The target is a barstar (barnase inhibitor) from Bacteroidales, possibly one domain of a longer protein, and the binder is a nanobody.

Target sequence: MKTGEFYFIDNISEIESENNLYVVKLNNNYTTEEELLNEYYLLLQLPLYFGFNWDALYDCLKDFHWIKQKDIIIYHERLPQLEKNDLRIYLEILHDTVIHWRKYEEHNFNVYFNLKDYSTAQQVIG

Starting nanobody: QVQLQESGGGLVQAGGSLRLSCAASGRTERITLMGWFRQAPGKEREFVAAVIVDDGITYNADSVKGRFTISRDNAKNTVSLQMNSLKPEDTAVYYCAAVVVDYRTGIYEIYWGQGTQVTVSS

Modelled complex:
């Protein structure tokens, strides 16, 4: 299922591609920006200069020069339980990143959420 | 499918040293990175140090540069954190982390240890 620029699925195993995949699996119920960014830092092997803020995340997600795989996927087992303003900013970053990579051939970038979070995500995207 | 066990925490005076260890078990051949985070009372968990398994490149947070050294021990599946010149501000629960990949699916996932307490007295 797709709504806006995001996919909603029941299980990570539904993700399939003919290309080499780099799938970031975000498992935890994050309550803060820093908790989520710590996971991104390790899972995407972000550069040493990563600044642990939303702007730094957005800059890194538009780059990916250190990742060899064609397809890059962010999968959320559950929607992060951030404060509403932070969640909106995070989802806007992901949305803008999806659109950014449509212009470039180096990678395909897609974002997946759990179907259980469909209604909540729609309310935030609004 | 990976279990992490920290050891070596304890009480130490400021200026002292402590060495933490983290042993990984289970599907350890899939580990691509091991590292340490810490969480002080009332604060969020923060990055301390990491080592990339394949090439041995290490990363340290600015707050611990020059004082903490991450290394792999004789076994590939064990990582240590040598902590020197300890300060009361280093008081925290220290958590081991490992990033694993399933090469068949391309899925990257983090596993966490249960944590070990480090207390630095003034």
């Amino acid at each position: 299922m797709k709504t806006g620029e995001f996919y909603f699925i029941d299980n990570i195993s539904e993700i399939e591609s003919e290309n080499n995949l780099y799938v970031v699996k975000l498992n935890n119920n994050y309550t803060t920006e820093e908790e989520l960014l710590n996971e991104y830092y390790l899972l995407l092997q972000l550069p040493l200069y990563f600044g642990f803020n939303w702007d730094a995340l957005y800059d890194c997600l538009k780059d990916f020069h250190w990742i060899k795989q064609k397809d890059i996927i962010i999968y959320h087992e559950r929607l992060p339980q951030l404060e509403k303003n932070d969640l909106r900013i995070y989802l806007e970053i992901l949305h803008d990143t999806v659109i950014h990579w449509r212009k470039y051939e180096e990678h395909n970038f897609n974002v997946y959420f759990n179907l259980k979070d469909y209604s909540t995500a729609q309310q935030v995207i609004g | 499918q990976v279990q992490l066990q920290e050891s070596g925490g304890g009480l130490v005076q400021a200026g002292g040293s402590l060495r933490l260890s983290c042993a990984a078990s289970g599907r350890t051949e899939r580990i691509t990175l091991m590292g340490w985070f810490r969480q002080a009372p009332g604060k969020e968990r923060e990055f301390v140090a990491a080592v990339i398994v394949d090439d041995g490149i290490t990363y340290n947070a600015d707050s611990v540069k020059g004082r903490f050294t991450i290394s792999r021990d004789n076994a590939k599946n064990t990582v240590s954190l040598q902590m020197n010149s300890l300060k009361p501000e280093d008081t925290a629960v220290y958590y081991c982390a490992a990033v694993v990949v399933d090469y068949r699916t391309g899925i990257y996932e983090i596993y966490w240890g249960q944590g070990t307490q480090v207390t630095v007295s003034s």

The target site includes a strand running from L21 to K25, a helical surface bearing N38, E39, Y41, L42 and L43, and loop residues such as N27, Q45 and L48. At the start, the nanobody's CDR3 loop pairs with the strand and reaches the helix, which framework residues also cover. Numbering is sequential along each chain and follows no antibody scheme. All structures and binding changes here are a computer model's predictions, not observations.

## Mutant 1

How does the starting nanobody respond to L33->F/Y59->R/G106->L/Y108->F?

Prediction: The mutant scores far below the start, which stays the best design so far. Originally, L33 in CDR1 touches target L42, Y59 in CDR2 touches target L48, and CDR3 residues G106 and Y108 hydrogen-bond to the target strand's backbone. The mutant cannot be placed reliably, so its contacts and the substitution responsible are unknown.

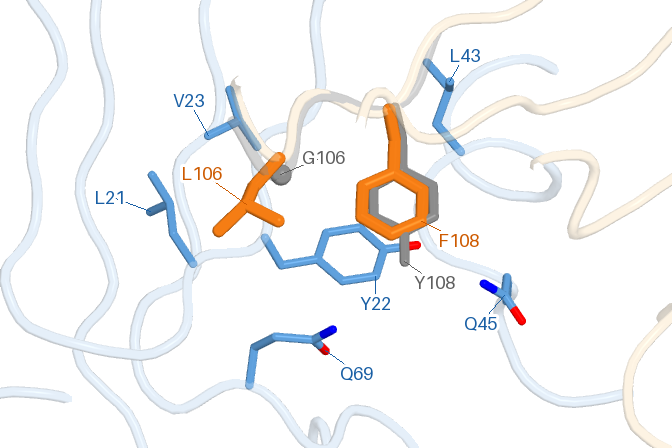
Y108->F and G106->L near target Y22 and V23, with old side chains gray, new ones orange and target residues blue. In every panel, a dashed line is a polar contact in that particular model; the text counts only contacts that most of the models share.

## Mutant 2

What does T28->G/Y108->R/I110->V do to the start?

Prediction: It is superior by the score and becomes the best design so far. In CDR3, R108 keeps tyrosine's backbone bonds to target V23 and K25 and its contact with Y22, while also reaching V24. V110 covers target E39, L42 and L43 as isoleucine did. CDR1 position 28 stays clear of the target. Binder W112 gains contact with target L42, while binder L33 loosens there and E44 leaves target T32. Slimmer side chains may let CDR3 settle better, but no substitution can be credited alone.

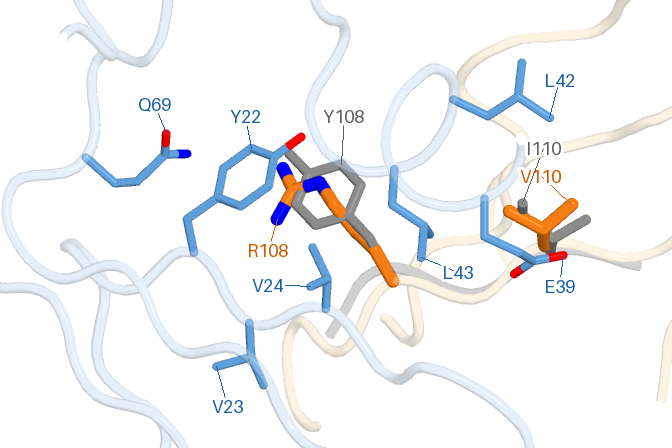
Y108->R and I110->V with target Y22, V24, E39, L42 and L43.

## Mutant 3

What follows from R104->S/R108->Y/V110->Y in CDR3?

Prediction: The combination is expected to be very damaging and is dropped. Position 104 has no lasting target contact either way, and Y108 gives up target V24. Y110 hydrogen-bonds to target N27 and E39 but leaves L42. Despite some gains elsewhere, binder E109 and W112 lose their own bonds to N27 and E39, suggesting that the large ring displaces existing partners.

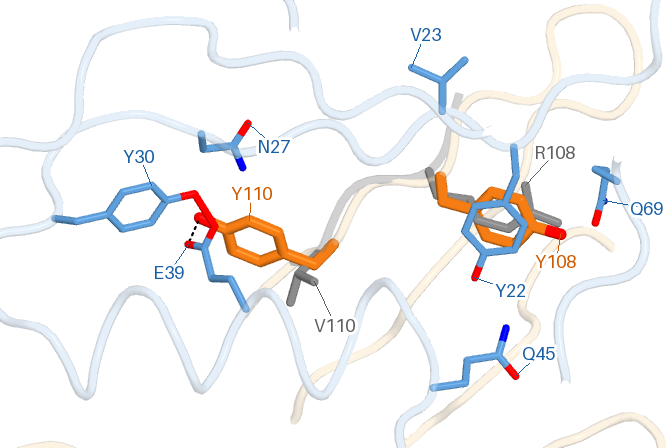
R108->Y and V110->Y with target Y22, N27 and E39.

## Mutant 4

How does G106->F/I107->Y/R108->V fare along the target strand?

Prediction: It scores below the best design so far and is set aside. F106 only grazes target V23, like the glycine. Y107 adds hydrogen bonds to the backbone of target I12 and I15 but loses isoleucine's contact with K25. V108 keeps the strand pairing without reaching target V24. The new bonds apparently do not repay the lost packing.

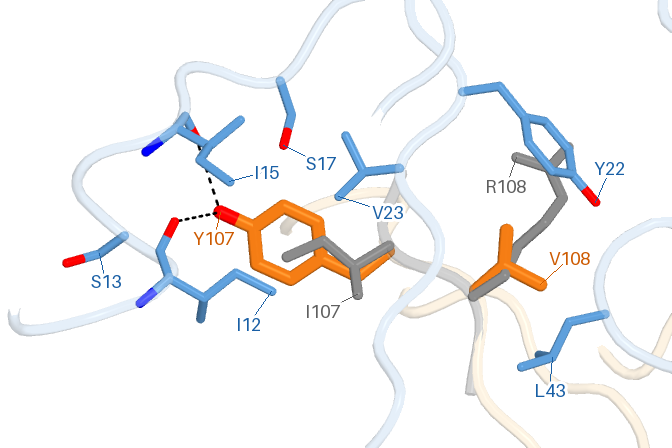
R108->V and I107->Y with target I12, I15, Y22 and V23.

## Mutant 5

What is the effect of G28->T/E29->F/Y103->R/V110->A?

Prediction: These substitutions are predicted to be tolerated, scoring about level, and mutant 2 stays the best design so far. Positions 28 and 29 in CDR1 and 103 in CDR3 make no persistent target contact before or after. A110 retains target L43 but no longer reaches E39 or L42, so filling that space completely seems optional.

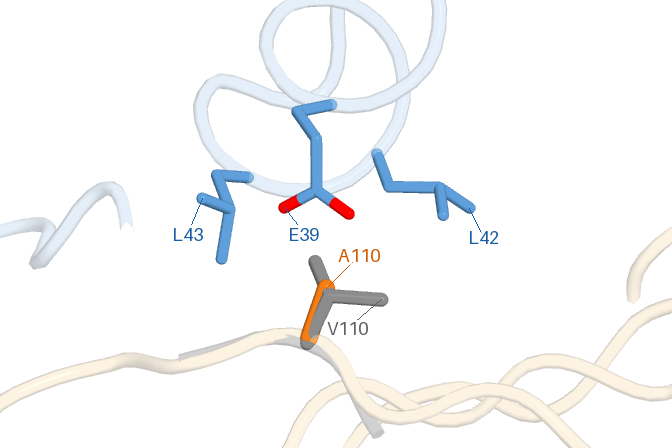
V110->A beside target E39, L42 and L43.

## Mutant 6

How does CDR3 take V99->I/T105->L/I107->A/R108->T?

Prediction: The result is greatly inferior by the score and is not kept. Beforehand, V99 meets target L42, T105 brushes S17, I107 lies against I12, V23 and K25, and R108 pairs with the strand. No dependable complex emerges for the mutant. Shrinking I107 could remove a hydrophobic anchor, though the other substitutions may matter too.

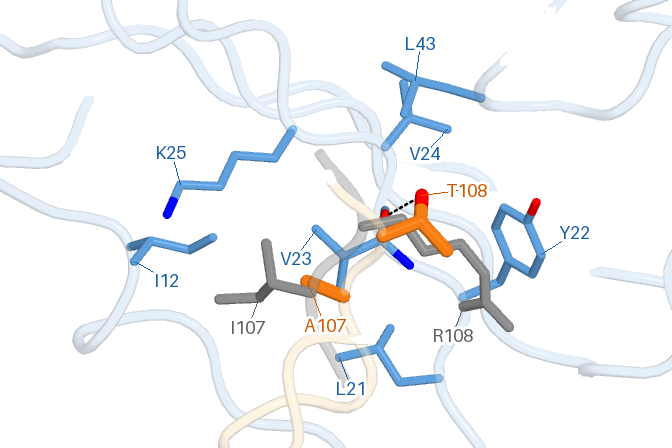
R108->T and I107->A with target I12, Y22, V23 and K25.

## Mutant 7

What comes of L33->M/R108->I/V110->R?

Prediction: It scores well below the best design so far and is discarded. M33 stays at the edge of target L42, and I108 loses target V24. R110 forms a salt bridge with target E39 and a backbone bond to N27, but leaves L43. Although binder E44 and V99 gain contacts, W112 loses both E39 and L42. The arginine may win its charge partner at the tryptophan's expense.

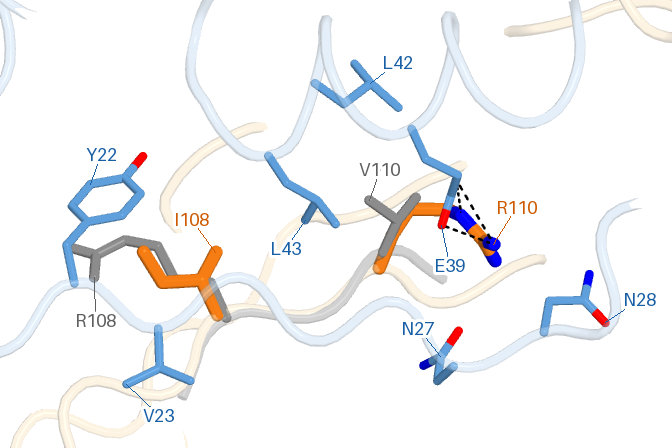
R108->I and V110->R with target Y22, N27, E39 and L42.

## Mutant 8

What happens with A97->Y/G106->I/V110->W?

Prediction: Severe damage is predicted, so mutant 2 remains the best design so far. All three CDR3 side chains grow: A97 was just touching target L42, G106 was skimming V23, and V110 was seated against the helix. Crowding is plausible, but the mutant's placement is too uncertain to show it.

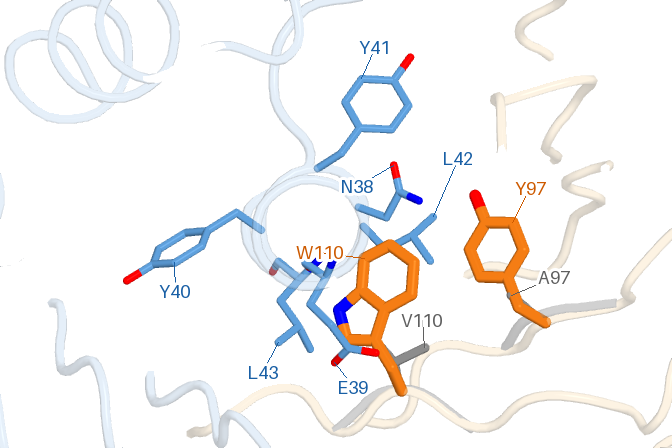
V110->W and A97->Y near target E39, L42 and L43, with the mutant laid onto the earlier design's pose.

## Mutant 9

Where does G106->F/R108->L/E109->M leave the design?

Prediction: It scores roughly the same and is not adopted. F106 now reaches target E18 and N19, and L108 reproduces arginine's contacts, so charge seems unnecessary at 108. M109 still lies against target K25 and N27 but lacks glutamate's salt bridge and hydrogen bond. Either those bonds are worth little or the other substitutions compensate.

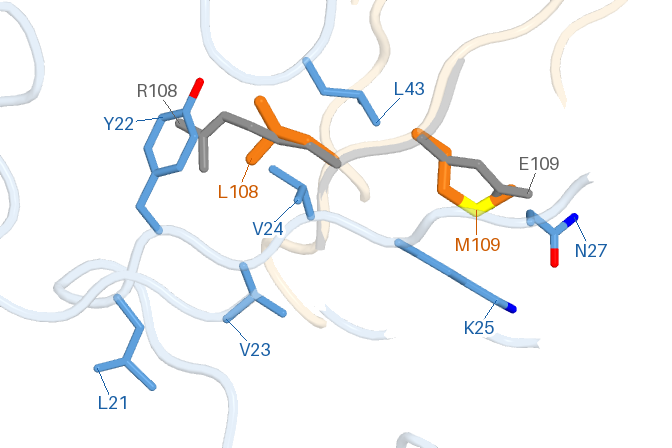
R108->L and E109->M with target Y22, V24, K25 and N27.

## Mutant 10

What does I31->T/L33->R/I52->E/G106->P bring?

Prediction: The set is predicted to be advantageous and becomes the best design so far. CDR1 position 31 stays out of contact. Where leucine hardly reached target L42, R33 lies along Y41, L42 and Q45 and hydrogen-bonds to the backbone of Y41 and L46. Arginine suits such a spot, having a long stem for packing and a tip that donates bonds to carbonyls.

In CDR2, previously unengaged position 52 now bonds to target Q45. P106 touches target L21, makes a backbone bond with V23, and may stiffen CDR3. Binder F47 also gains target F52, and V99 gains L43. How the benefit divides among the substitutions is unknown.

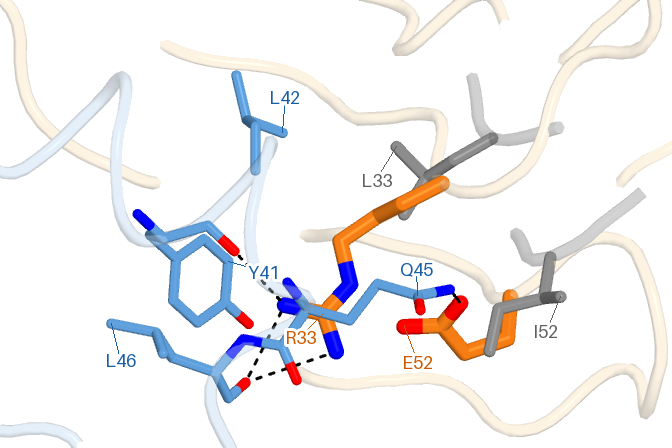
L33->R and I52->E with target Y41, L42, Q45 and L46.

## Mutant 11

How does this design respond to V99->M/P106->I/E109->D/V110->Y?

Prediction: The mutant scores far below it and is dropped. The replaced CDR3 residues held both target surfaces: V99 and V110 at the helix, P106 and E109 at the strand. With no trustworthy placement, the cause is unclear, though tyrosine at 110 also appears in mutant 3.

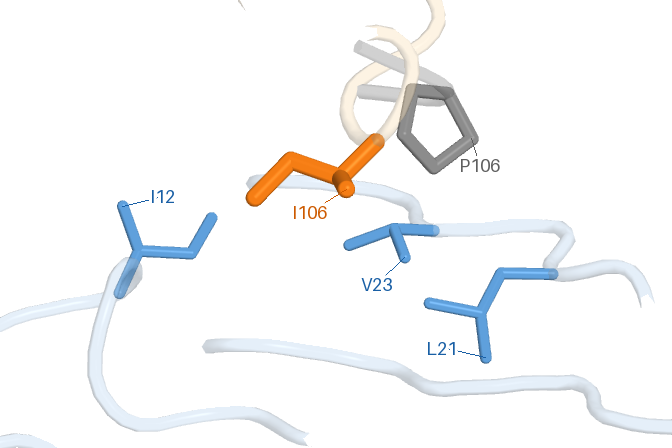
P106->I near target I12, L21 and V23.

## Mutant 12

What is the result of R33->K/R108->K/V110->I?

Prediction: It is much inferior by the score, and mutant 10 stands. K108 and I110 keep their predecessors' contacts, but K33 touches only target L42 and loses both backbone bonds. Binder F47, E52 and W112 also lose contact with target F52, Q45 and L42, respectively. This suggests that arginine's broad tip matters at 33 and positive charge alone is insufficient.

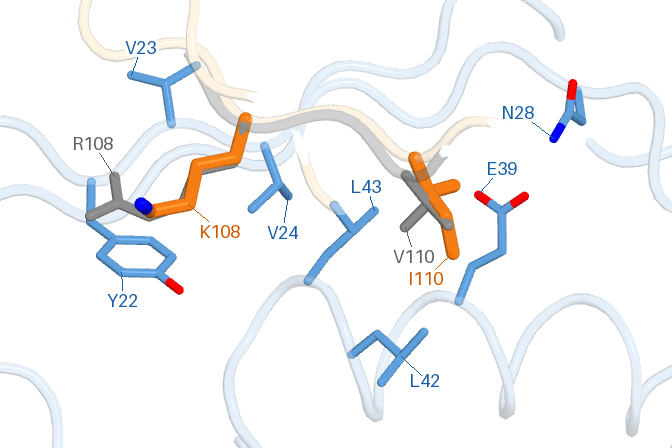
R108->K and V110->I with target Y22, V24, E39 and L42.

## Mutant 13

And what about R33->Q/R108->Y/V110->L?

Prediction: This is predicted to be highly damaging and is also left behind. Q33 makes only glancing contact with target L42 and Q45, Y108 loses V24, and L110 keeps valine's partners. Binder F47, E52 and W112 suffer the same losses as in mutant 12, consistent with R33 supporting its neighbors, although neither mutant isolates it.

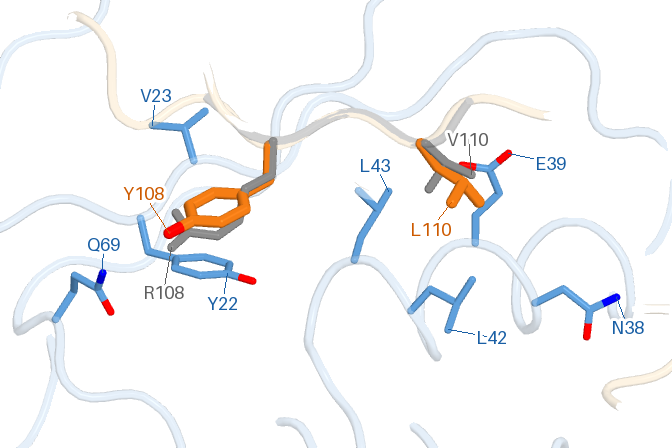
R108->Y and V110->L with target Y22, E39, L42 and L43.

## Mutant 14

How does R33->F/P106->N/E109->Q/V110->R compare?

Prediction: It falls far below the best design so far by the score and is not kept. Phenylalanine cannot supply R33's side-chain hydrogen bonds, glutamine cannot form E109's salt bridge with target K25, and the compact P106 and V110 give way to polar residues. These are only possible causes, since the modelled complex is unreliable.

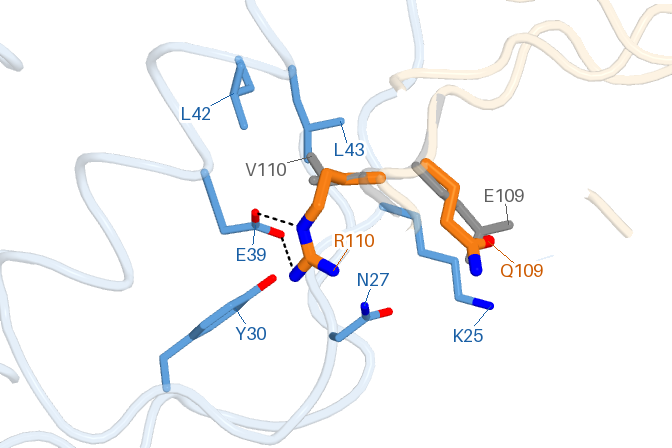
V110->R and E109->Q near target K25, N27 and E39.

## Mutant 15

What does E29->F/D102->P/Y103->D in CDR1 and CDR3 do?

Prediction: It scores above mutant 10 and takes over as the best design so far. None of the three positions holds a lasting target contact before or after. Binder P106 gains packing against target V23, while R108 loses V24. The contacts do not explain the gain, though a change in loop shape or stiffness might.

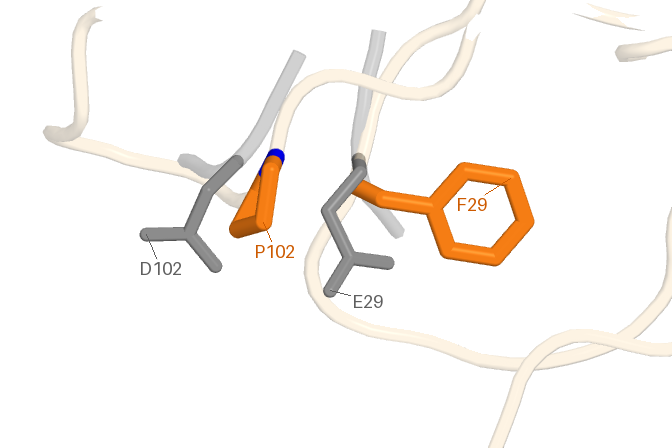
E29->F and D102->P, with no target residue close enough to be drawn.

## Mutant 16

What follows from Y59->V/V99->L/E109->F?

Prediction: The mutant is inferior by the score and is not adopted. V59 still touches target L48, and L99 adds Q45 to its partners. F109 loses the bonds to target K25 and N27 and keeps only faint contacts. Binder E44 and A50 gain contacts, but P106 lets go of target L21 and V23, suggesting a weaker hold on the strand.

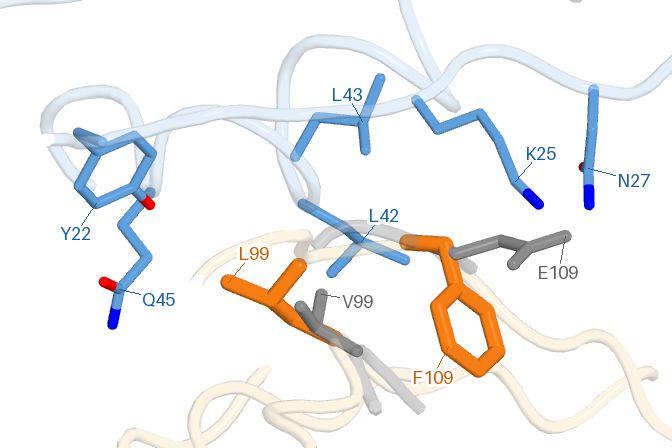
V99->L and E109->F with target K25, N27, L42 and Q45.

## What the target wants

The overall best is mutant 15, which carries forward the substitutions of mutants 2 and 10. It scores far above the start, and its predicted interface is confident.

Final nanobody: QVQLQESGGGLVQAGGSLRLSCAASGRGFRTTRMGWFRQAPGKEREFVAAVEVDDGITYNADSVKGRFTISRDNAKNTVSLQMNSLKPEDTAVYYCAAVVVPDRTPIREVYWGQGTQVTVSS

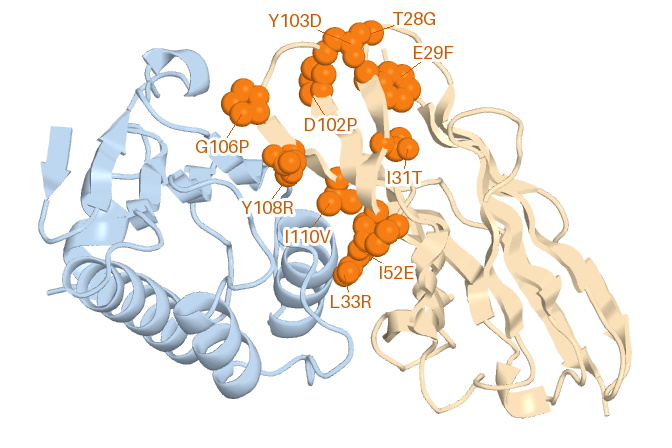
The final complex, with the target pale blue, the binder pale orange and side chains that differ from the start as orange spheres.

Along the target strand, the predictions favor backbone pairing through binder positions 106 and 108, with proline at 106 and hydrophobic I107 against target I12, V23 and K25. Arginine or leucine appears suitable at 108. E109 complements target K25 and N27, although methionine is tolerated in one combination.

At the target helix, they favor arginine at binder 33 for the backbone of Y41 and L46, glutamate at 52 for Q45, and compact valines at 99 and 110 over L42 and L43. Framework residues F37, R45, F47 and W112 complete this surface but are never varied.

The predictions disfavor combinations that replace R33 or I107, or put tyrosine, tryptophan or arginine at 110, where a new polar bond can coincide with losing an existing one. Because every mutant changes several residues, these preferences remain inferences.